User: The target is a TfoX C-terminal domain-containing protein.

Target sequence: MIGENERKAMLEAYSIGPKMIAYLEEIGIERLADLKGADAGEIAMRIDIAMGRKHMNRLGVAALENLIALANERSHDAL

Starting nanobody: QVQLQESGGGLVQAGGSLRLSCAASGNKRIIATLGWYRQAPGKEREFVAAIDIDGLTDYADSVKGRFTISRDNAKNTVYLQMNSLKPEDTAVYYCASIFGDYWGQGTQVTVSS

Predicted structure:
Amino acid sequence: MIGENERKAMLEAYSIGPKMIAYLEEIGIERLADLKGADAGEIAMRIDIAMGRKHMNRLGVAALENLIALANERSHDAL
Amino acid sequence: QVQLQESGGGLVQAGGSLRLSCAASGNKRIIATLGWYRQAPGKEREFVAAIDIDGLTDYADSVKGRFTISRDNAKNTVYLQMNSLKPEDTAVYYCASIFGDYWGQGTQVTVSS
Repeated sequence: MIGENERKAMLEAYSIGPKMIAYLEEIGIERLADLKGADAGEIAMRIDIAMGRKHMNRLGVAALENLIALANERSHDAL
Repeated sequence: QVQLQESGGGLVQAGGSLRLSCAASGNKRIIATLGWYRQAPGKEREFVAAIDIDGLTDYADSVKGRFTISRDNAKNTVYLQMNSLKPEDTAVYYCASIFGDYWGQGTQVTVSS
């Protein structure tokens, strides 16, 4: 499950809202750091498989790319 | 939070055109990517088109070449220009955030043959 602080961090990403966070929980993502080095297309495919239908369009994948970029560029406090 | 208000629906003859508007307000990060969805009687809601703040677009195959999504960032308004309308386009059209966190009330589009 994604805790309150991790939710707040993820919600800072462009276009990310509660539904995307729930999708990430469904595929086992628990922290923003779990997305470091991830591929947005691969994450989108895992979500589509878990949900049993195609949910992700090009703009959904772009939003995931922004979230992954945030994870990769973590604040200097995390370094 | 987020408010989405659709307008521009109505009755139109097949082959005609209609322009829908979605006025958005609230959380700027959430309304940065908005889309149009539609639901015909007895069918599941389906994706129509989406646009982000930078103008990147995506369309369902069934509307490509006939529908154009655009936005006016100064007004926080997204438009759907629907050309060459067919009876099969008859549905309630909803404006929504890209992942379905927020939805408008919908506007009816009816295409008569």

All structures and binding outcomes here are computed, not measured.

Numbering sequentially along each chain, is it correct to say that substituting A to I at position 50, in the nanobody's CDR2, improves binding?

Reply: Incorrect; it is predicted to underperform the starting sequence. Neither has a reliable pose, so contacts cannot explain why.

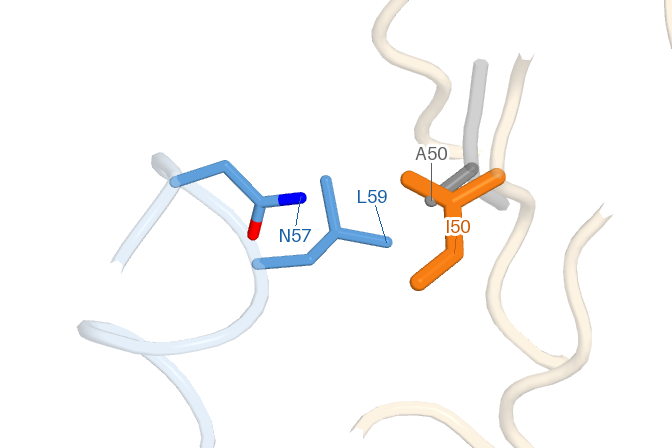
A to I at position 50, with the old side chain gray, the new one orange and target N57 and L59 blue. The close-ups each come from a single predicted structure, whose polar contacts are dashed; the discussion ignores those that don't recur across predictions.

User: Does T to S at position 33, in CDR1, enhance affinity?

Reply: No, predicted affinity is comparable. With or without the methyl group, the placement is uncertain, so the parent sequence stays.

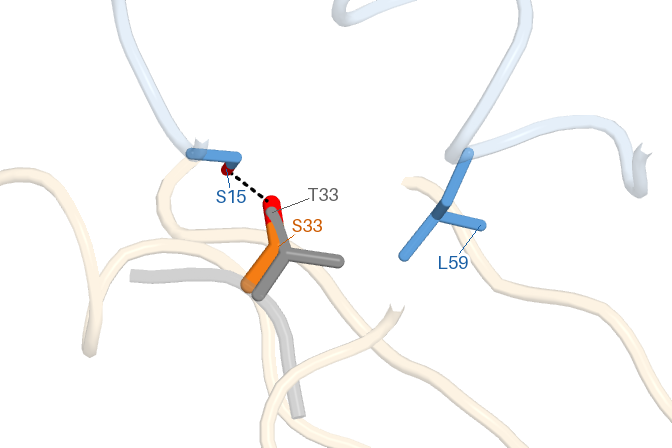
T to S at position 33, with target S15 and L59.

User: Does binding survive I to F at position 30, in CDR1, intact?

Reply: No, it is predicted to weaken. The aromatic variant also lacks a dependable pose, leaving the cause unclear.

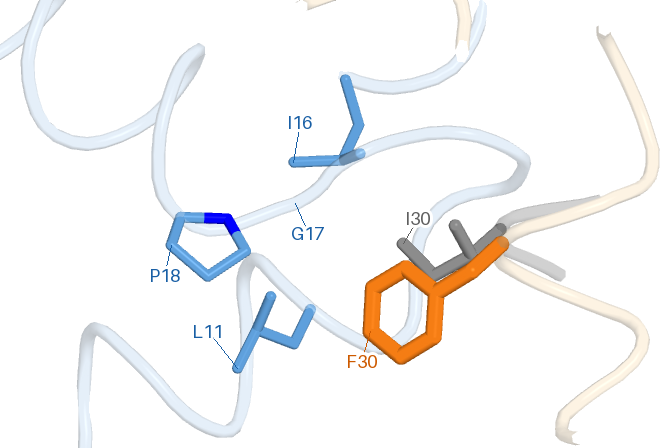
I to F at position 30, with target L11, I16, G17 and P18.

User: Does I to L at position 98, in CDR3, outperform the parent sequence?

Reply: Yes, by a wide predicted margin. A confident pose emerges, with the binder's L98 against target L59 and G60. Leucine is as hydrophobic as isoleucine but branches farther from the backbone, which may fit this helical surface better. This variant becomes the parent sequence.

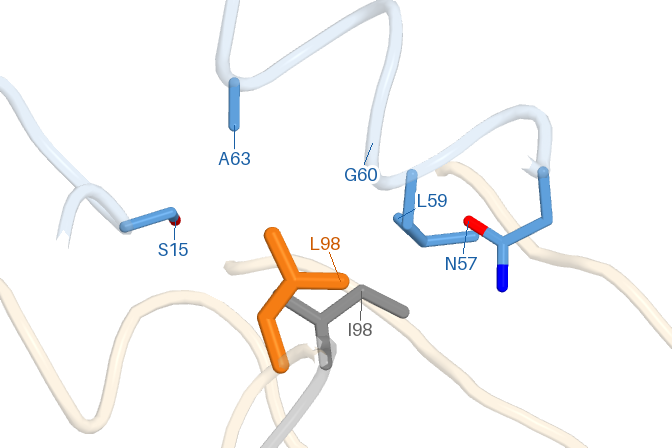
I to L at position 98, with target S15, N57, L59, G60 and A63.

User: Does R to Y at position 29, in CDR1, enhance affinity?

Reply: Yes, predicted affinity is enhanced, and the substitution carries forward. Tyrosine gives up arginine's hydrogen bond to the target's L11 backbone, but adds A13 to the packing on target E12 and Y14 and keeps the backbone pairing with S15. A broad ring seems to suit this stretch. Elsewhere, binder F99 gains contact with target H55, while binder D58 loses a hydrogen bond to the target's R58 backbone.

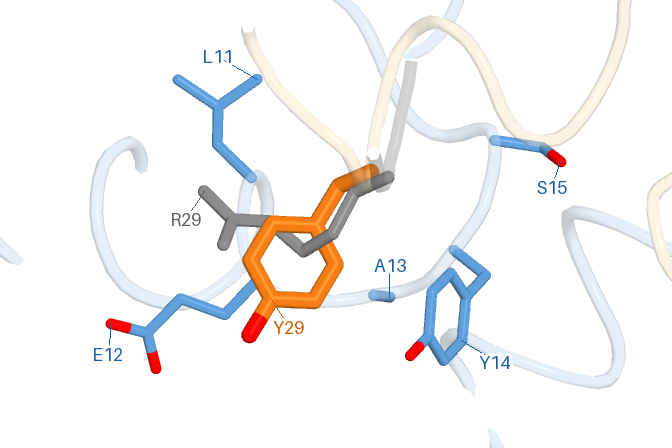
R to Y at position 29, with target L11, E12, A13, Y14 and S15.

User: Does binding survive K to S at position 28, in CDR1, intact?

Reply: No, it weakens in the prediction. Both residues only graze target Y14, but binder F99 loses its contact with target H55, so the effect may be indirect.

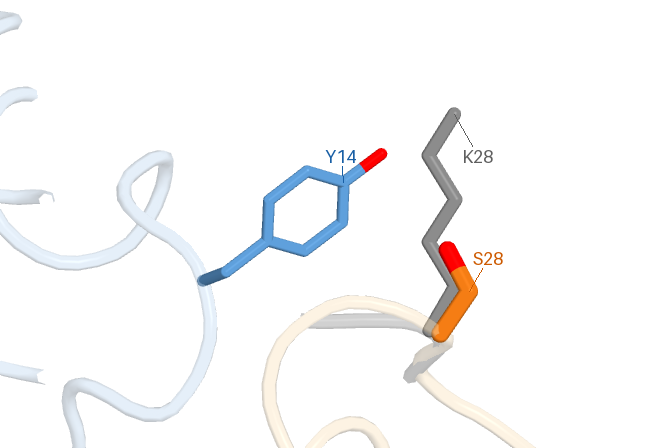
K to S at position 28, with target Y14.

User: The next round pairs L to W at position 56 with T to W at position 57, in CDR2. Does this outperform the parent sequence?

Reply: No, it is predicted to underperform badly. The binder's L56 rests on target R58 and L59, whereas W56 holds only L59. Position 57 keeps its backbone hydrogen bond to target R58. Two large rings may be too bulky here, though their effects cannot be separated.

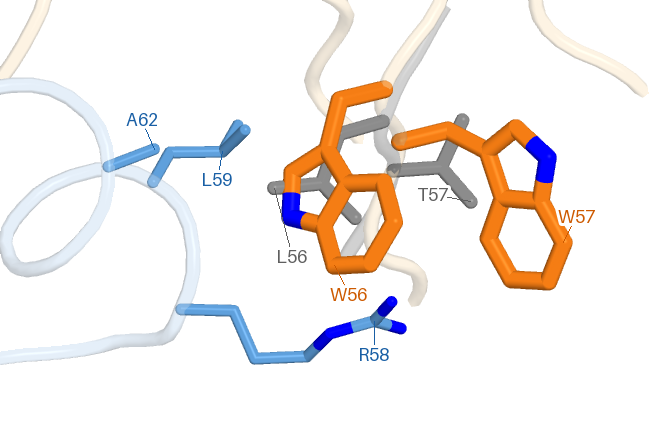
L to W at position 56 and T to W at position 57, with target R58, L59 and A62.

User: Is affinity enhanced by D to N at position 52, in CDR2, together with F to Y at position 99, in CDR3?

Reply: Yes, computed affinity is enhanced, making this the parent sequence. The binder's D52 only brushes target L59 and A62, while N52 settles against L59, perhaps because a neutral amide sits more easily beside leucine.

Binder Y99 retains phenylalanine's packing on target M20, Y23, H55, M56 and G60, and its backbone hydrogen bond to K19. Now bearing a hydroxyl, it also hydrogen-bonds to target N57's side chain and backbone. Binder I53 gains contact with target Y14 too. Either substitution, or both, could account for the gain.

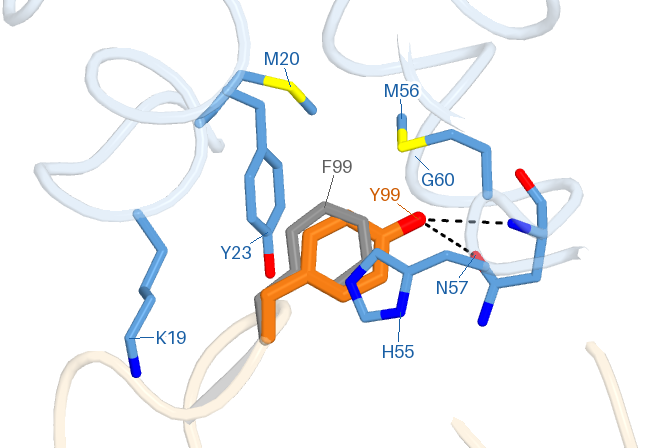
F to Y at position 99, with target K19, M20, Y23, H55, M56, N57 and G60.

User: Does binding survive T to I at position 33 intact?

Reply: No, predicted binding weakens sharply, and the pose becomes uncertain. In the parent sequence, T33 hydrogen-bonds to target S15 and lies against L59. Isoleucine is larger and lacks the hydroxyl, so it probably cannot fill both roles.

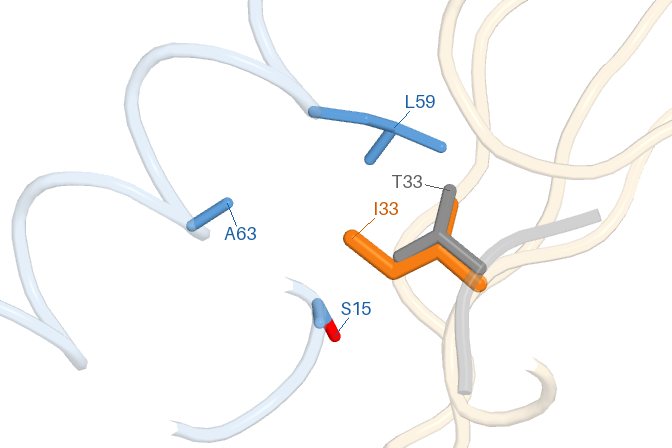
T to I at position 33, with target S15, L59 and A63.

User: Does L to K at position 98, combined with Y to S at position 99, outperform the parent sequence?

Reply: No, it is predicted to fall far short, and no reliable pose remains. Lysine puts a charge where leucine meets target L59, and serine removes the ring spanning target M20, Y23 and their neighbors. Either could be responsible.

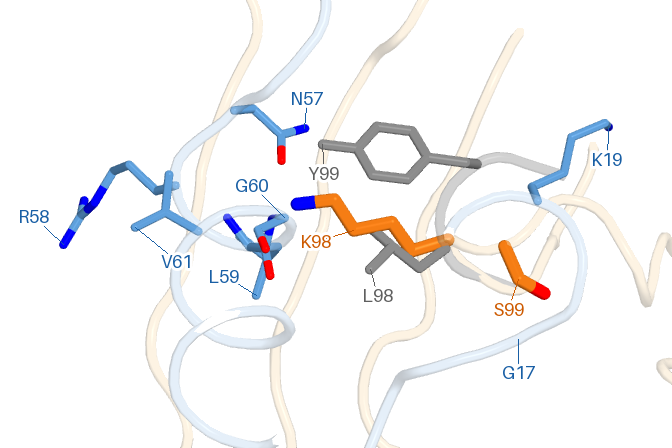
L to K at position 98 and Y to S at position 99, overlaid on the parent sequence's pose, with target G17, K19 and N57 through V61.

User: Does Y to H at position 29 enhance affinity?

Reply: No, predicted affinity is diminished. Histidine keeps the contacts with target E12, Y14 and S15 but loses A13, suggesting that the smaller, more polar ring covers this surface less well.

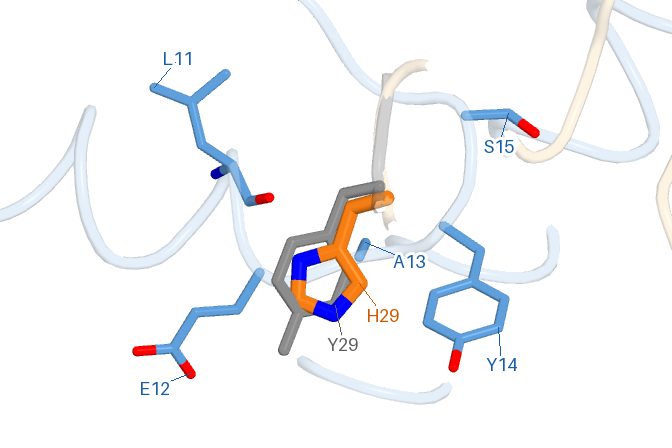
Y to H at position 29, with target L11, E12, A13, Y14 and S15.

User: Does binding survive G to I at position 100, in CDR3, intact?

Reply: No, modelled binding weakens greatly, and the placement is no longer confident. Glycine hardly touches target K19, but a branched side chain may crowd the interface or prevent a loop shape that glycine allows.

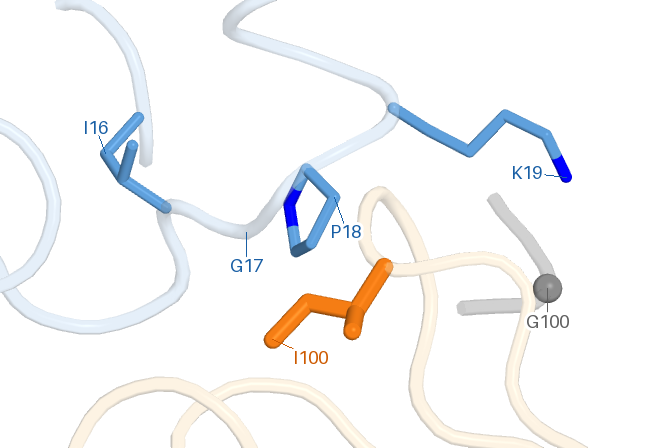
G to I at position 100, overlaid on the parent sequence's pose, with target I16, G17, P18 and K19.

User: Does T to Q at position 57 outperform the parent sequence?

Reply: No, predicted performance is on par, so threonine stays. Both residues hydrogen-bond to target R58 through their own backbone, which may explain the tolerance. Binder Y99 adds packing on target K19 without evident benefit.

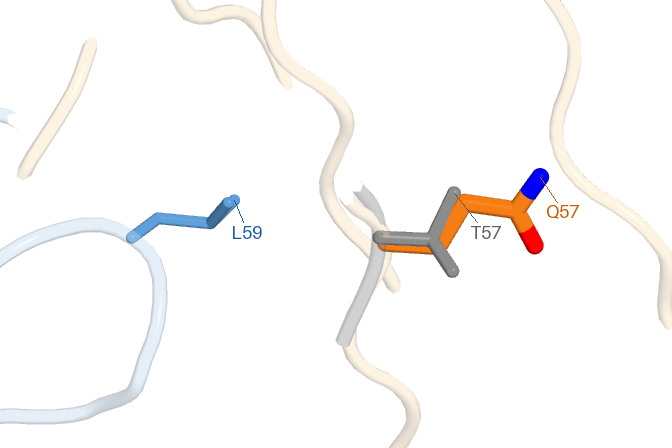
T to Q at position 57, with target L59.

User: Is affinity enhanced by Y to N at position 29 together with Y to Q at position 99?

Reply: No, predicted affinity is greatly diminished. The binder's N29 keeps tyrosine's contacts and adds hydrogen bonds to the backbone of target L11 and E12. Binder Q99, however, retains only target M20 and Y23. Binder G100 takes over the backbone bond to target K19, and binder I53 leaves target Y14. The contacts point toward position 99, but this round does not isolate it.

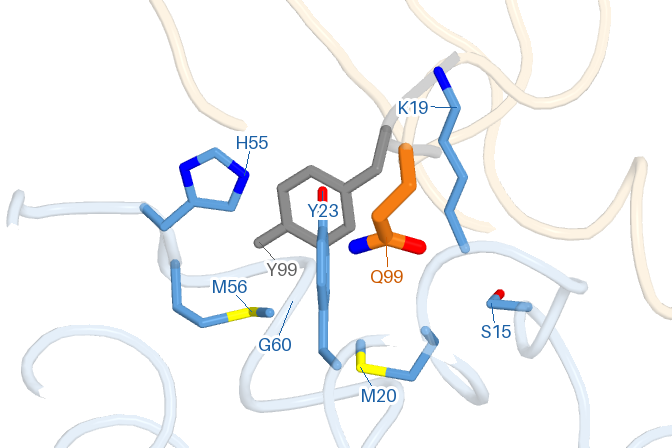
Y to Q at position 99, with target S15, K19, M20, Y23, H55, M56 and G60.

User: Does binding survive T to F at position 57 intact?

Reply: No, it is expected to weaken severely. Phenylalanine loses the backbone hydrogen bond to target R58 and only skims R58 and L59. Binder A50 loses target L59, and binder Y99 trades packing on target H55 for K19. Since glutamine is tolerated, a rigid, bulky ring may be what disturbs the fit.

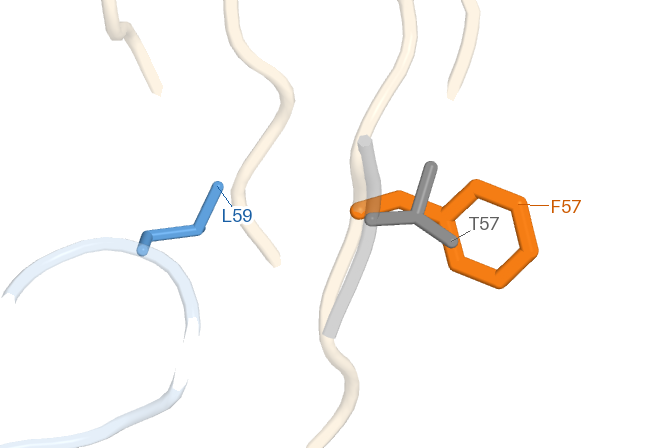
T to F at position 57, with target L59.

User: Does I to V at position 53, in CDR2, outperform the parent sequence?

Reply: No, the two are predicted to be on par, and isoleucine stays. The shorter valine has no steady contact with target Y14, suggesting that this contact contributes little.

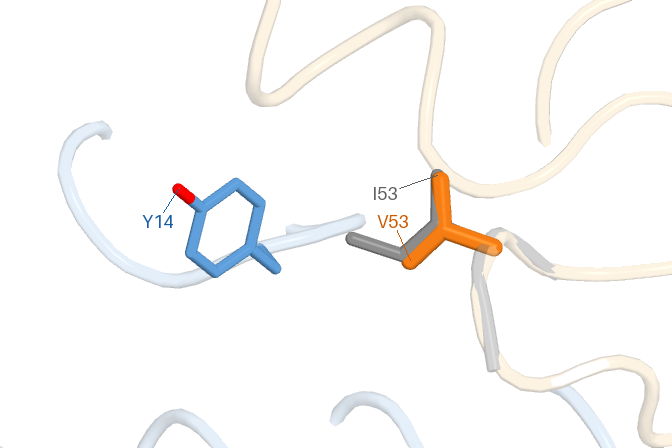
I to V at position 53, with target Y14.

User: Which design is best overall, and what does this target want?

Reply: The best combines R to Y at position 29, D to N at position 52, I to L at position 98 and F to Y at position 99. It is predicted to bind far better than the start, with a confident interface.

Final sequence: QVQLQESGGGLVQAGGSLRLSCAASGNKYIIATLGWYRQAPGKEREFVAAINIDGLTDYADSVKGRFTISRDNAKNTVYLQMNSLKPEDTAVYYCASLYGDYWGQGTQVTVSS

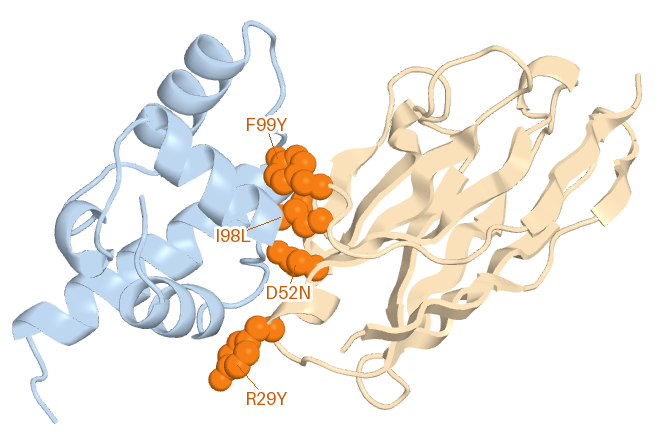
The final complex, with the target pale blue, the binder pale orange and side chains that differ from the start as orange spheres.

The predictions favor surrounding target L59 with small or medium, uncharged side chains: binder L98, supported by T33, A50, N52 and L56. They favor tyrosine at binder position 99, covering target M20, Y23, H55, M56 and G60 while hydrogen-bonding to N57, although that substitution is only tested alongside the one at position 52. Next to it, binder D101 contacts target G17 through K19.

They also favor tyrosine at binder position 29, along target E12 through Y14, a small hydroxyl-bearing residue at 33 for target S15, and threonine or glutamine at 57, whose backbone bonds to target R58.

They disfavor isoleucine at binder positions 33, 98 and 100, large rings at 57, serine at 28, histidine at 29 and, judging from paired substitutions, removing the ring at 99.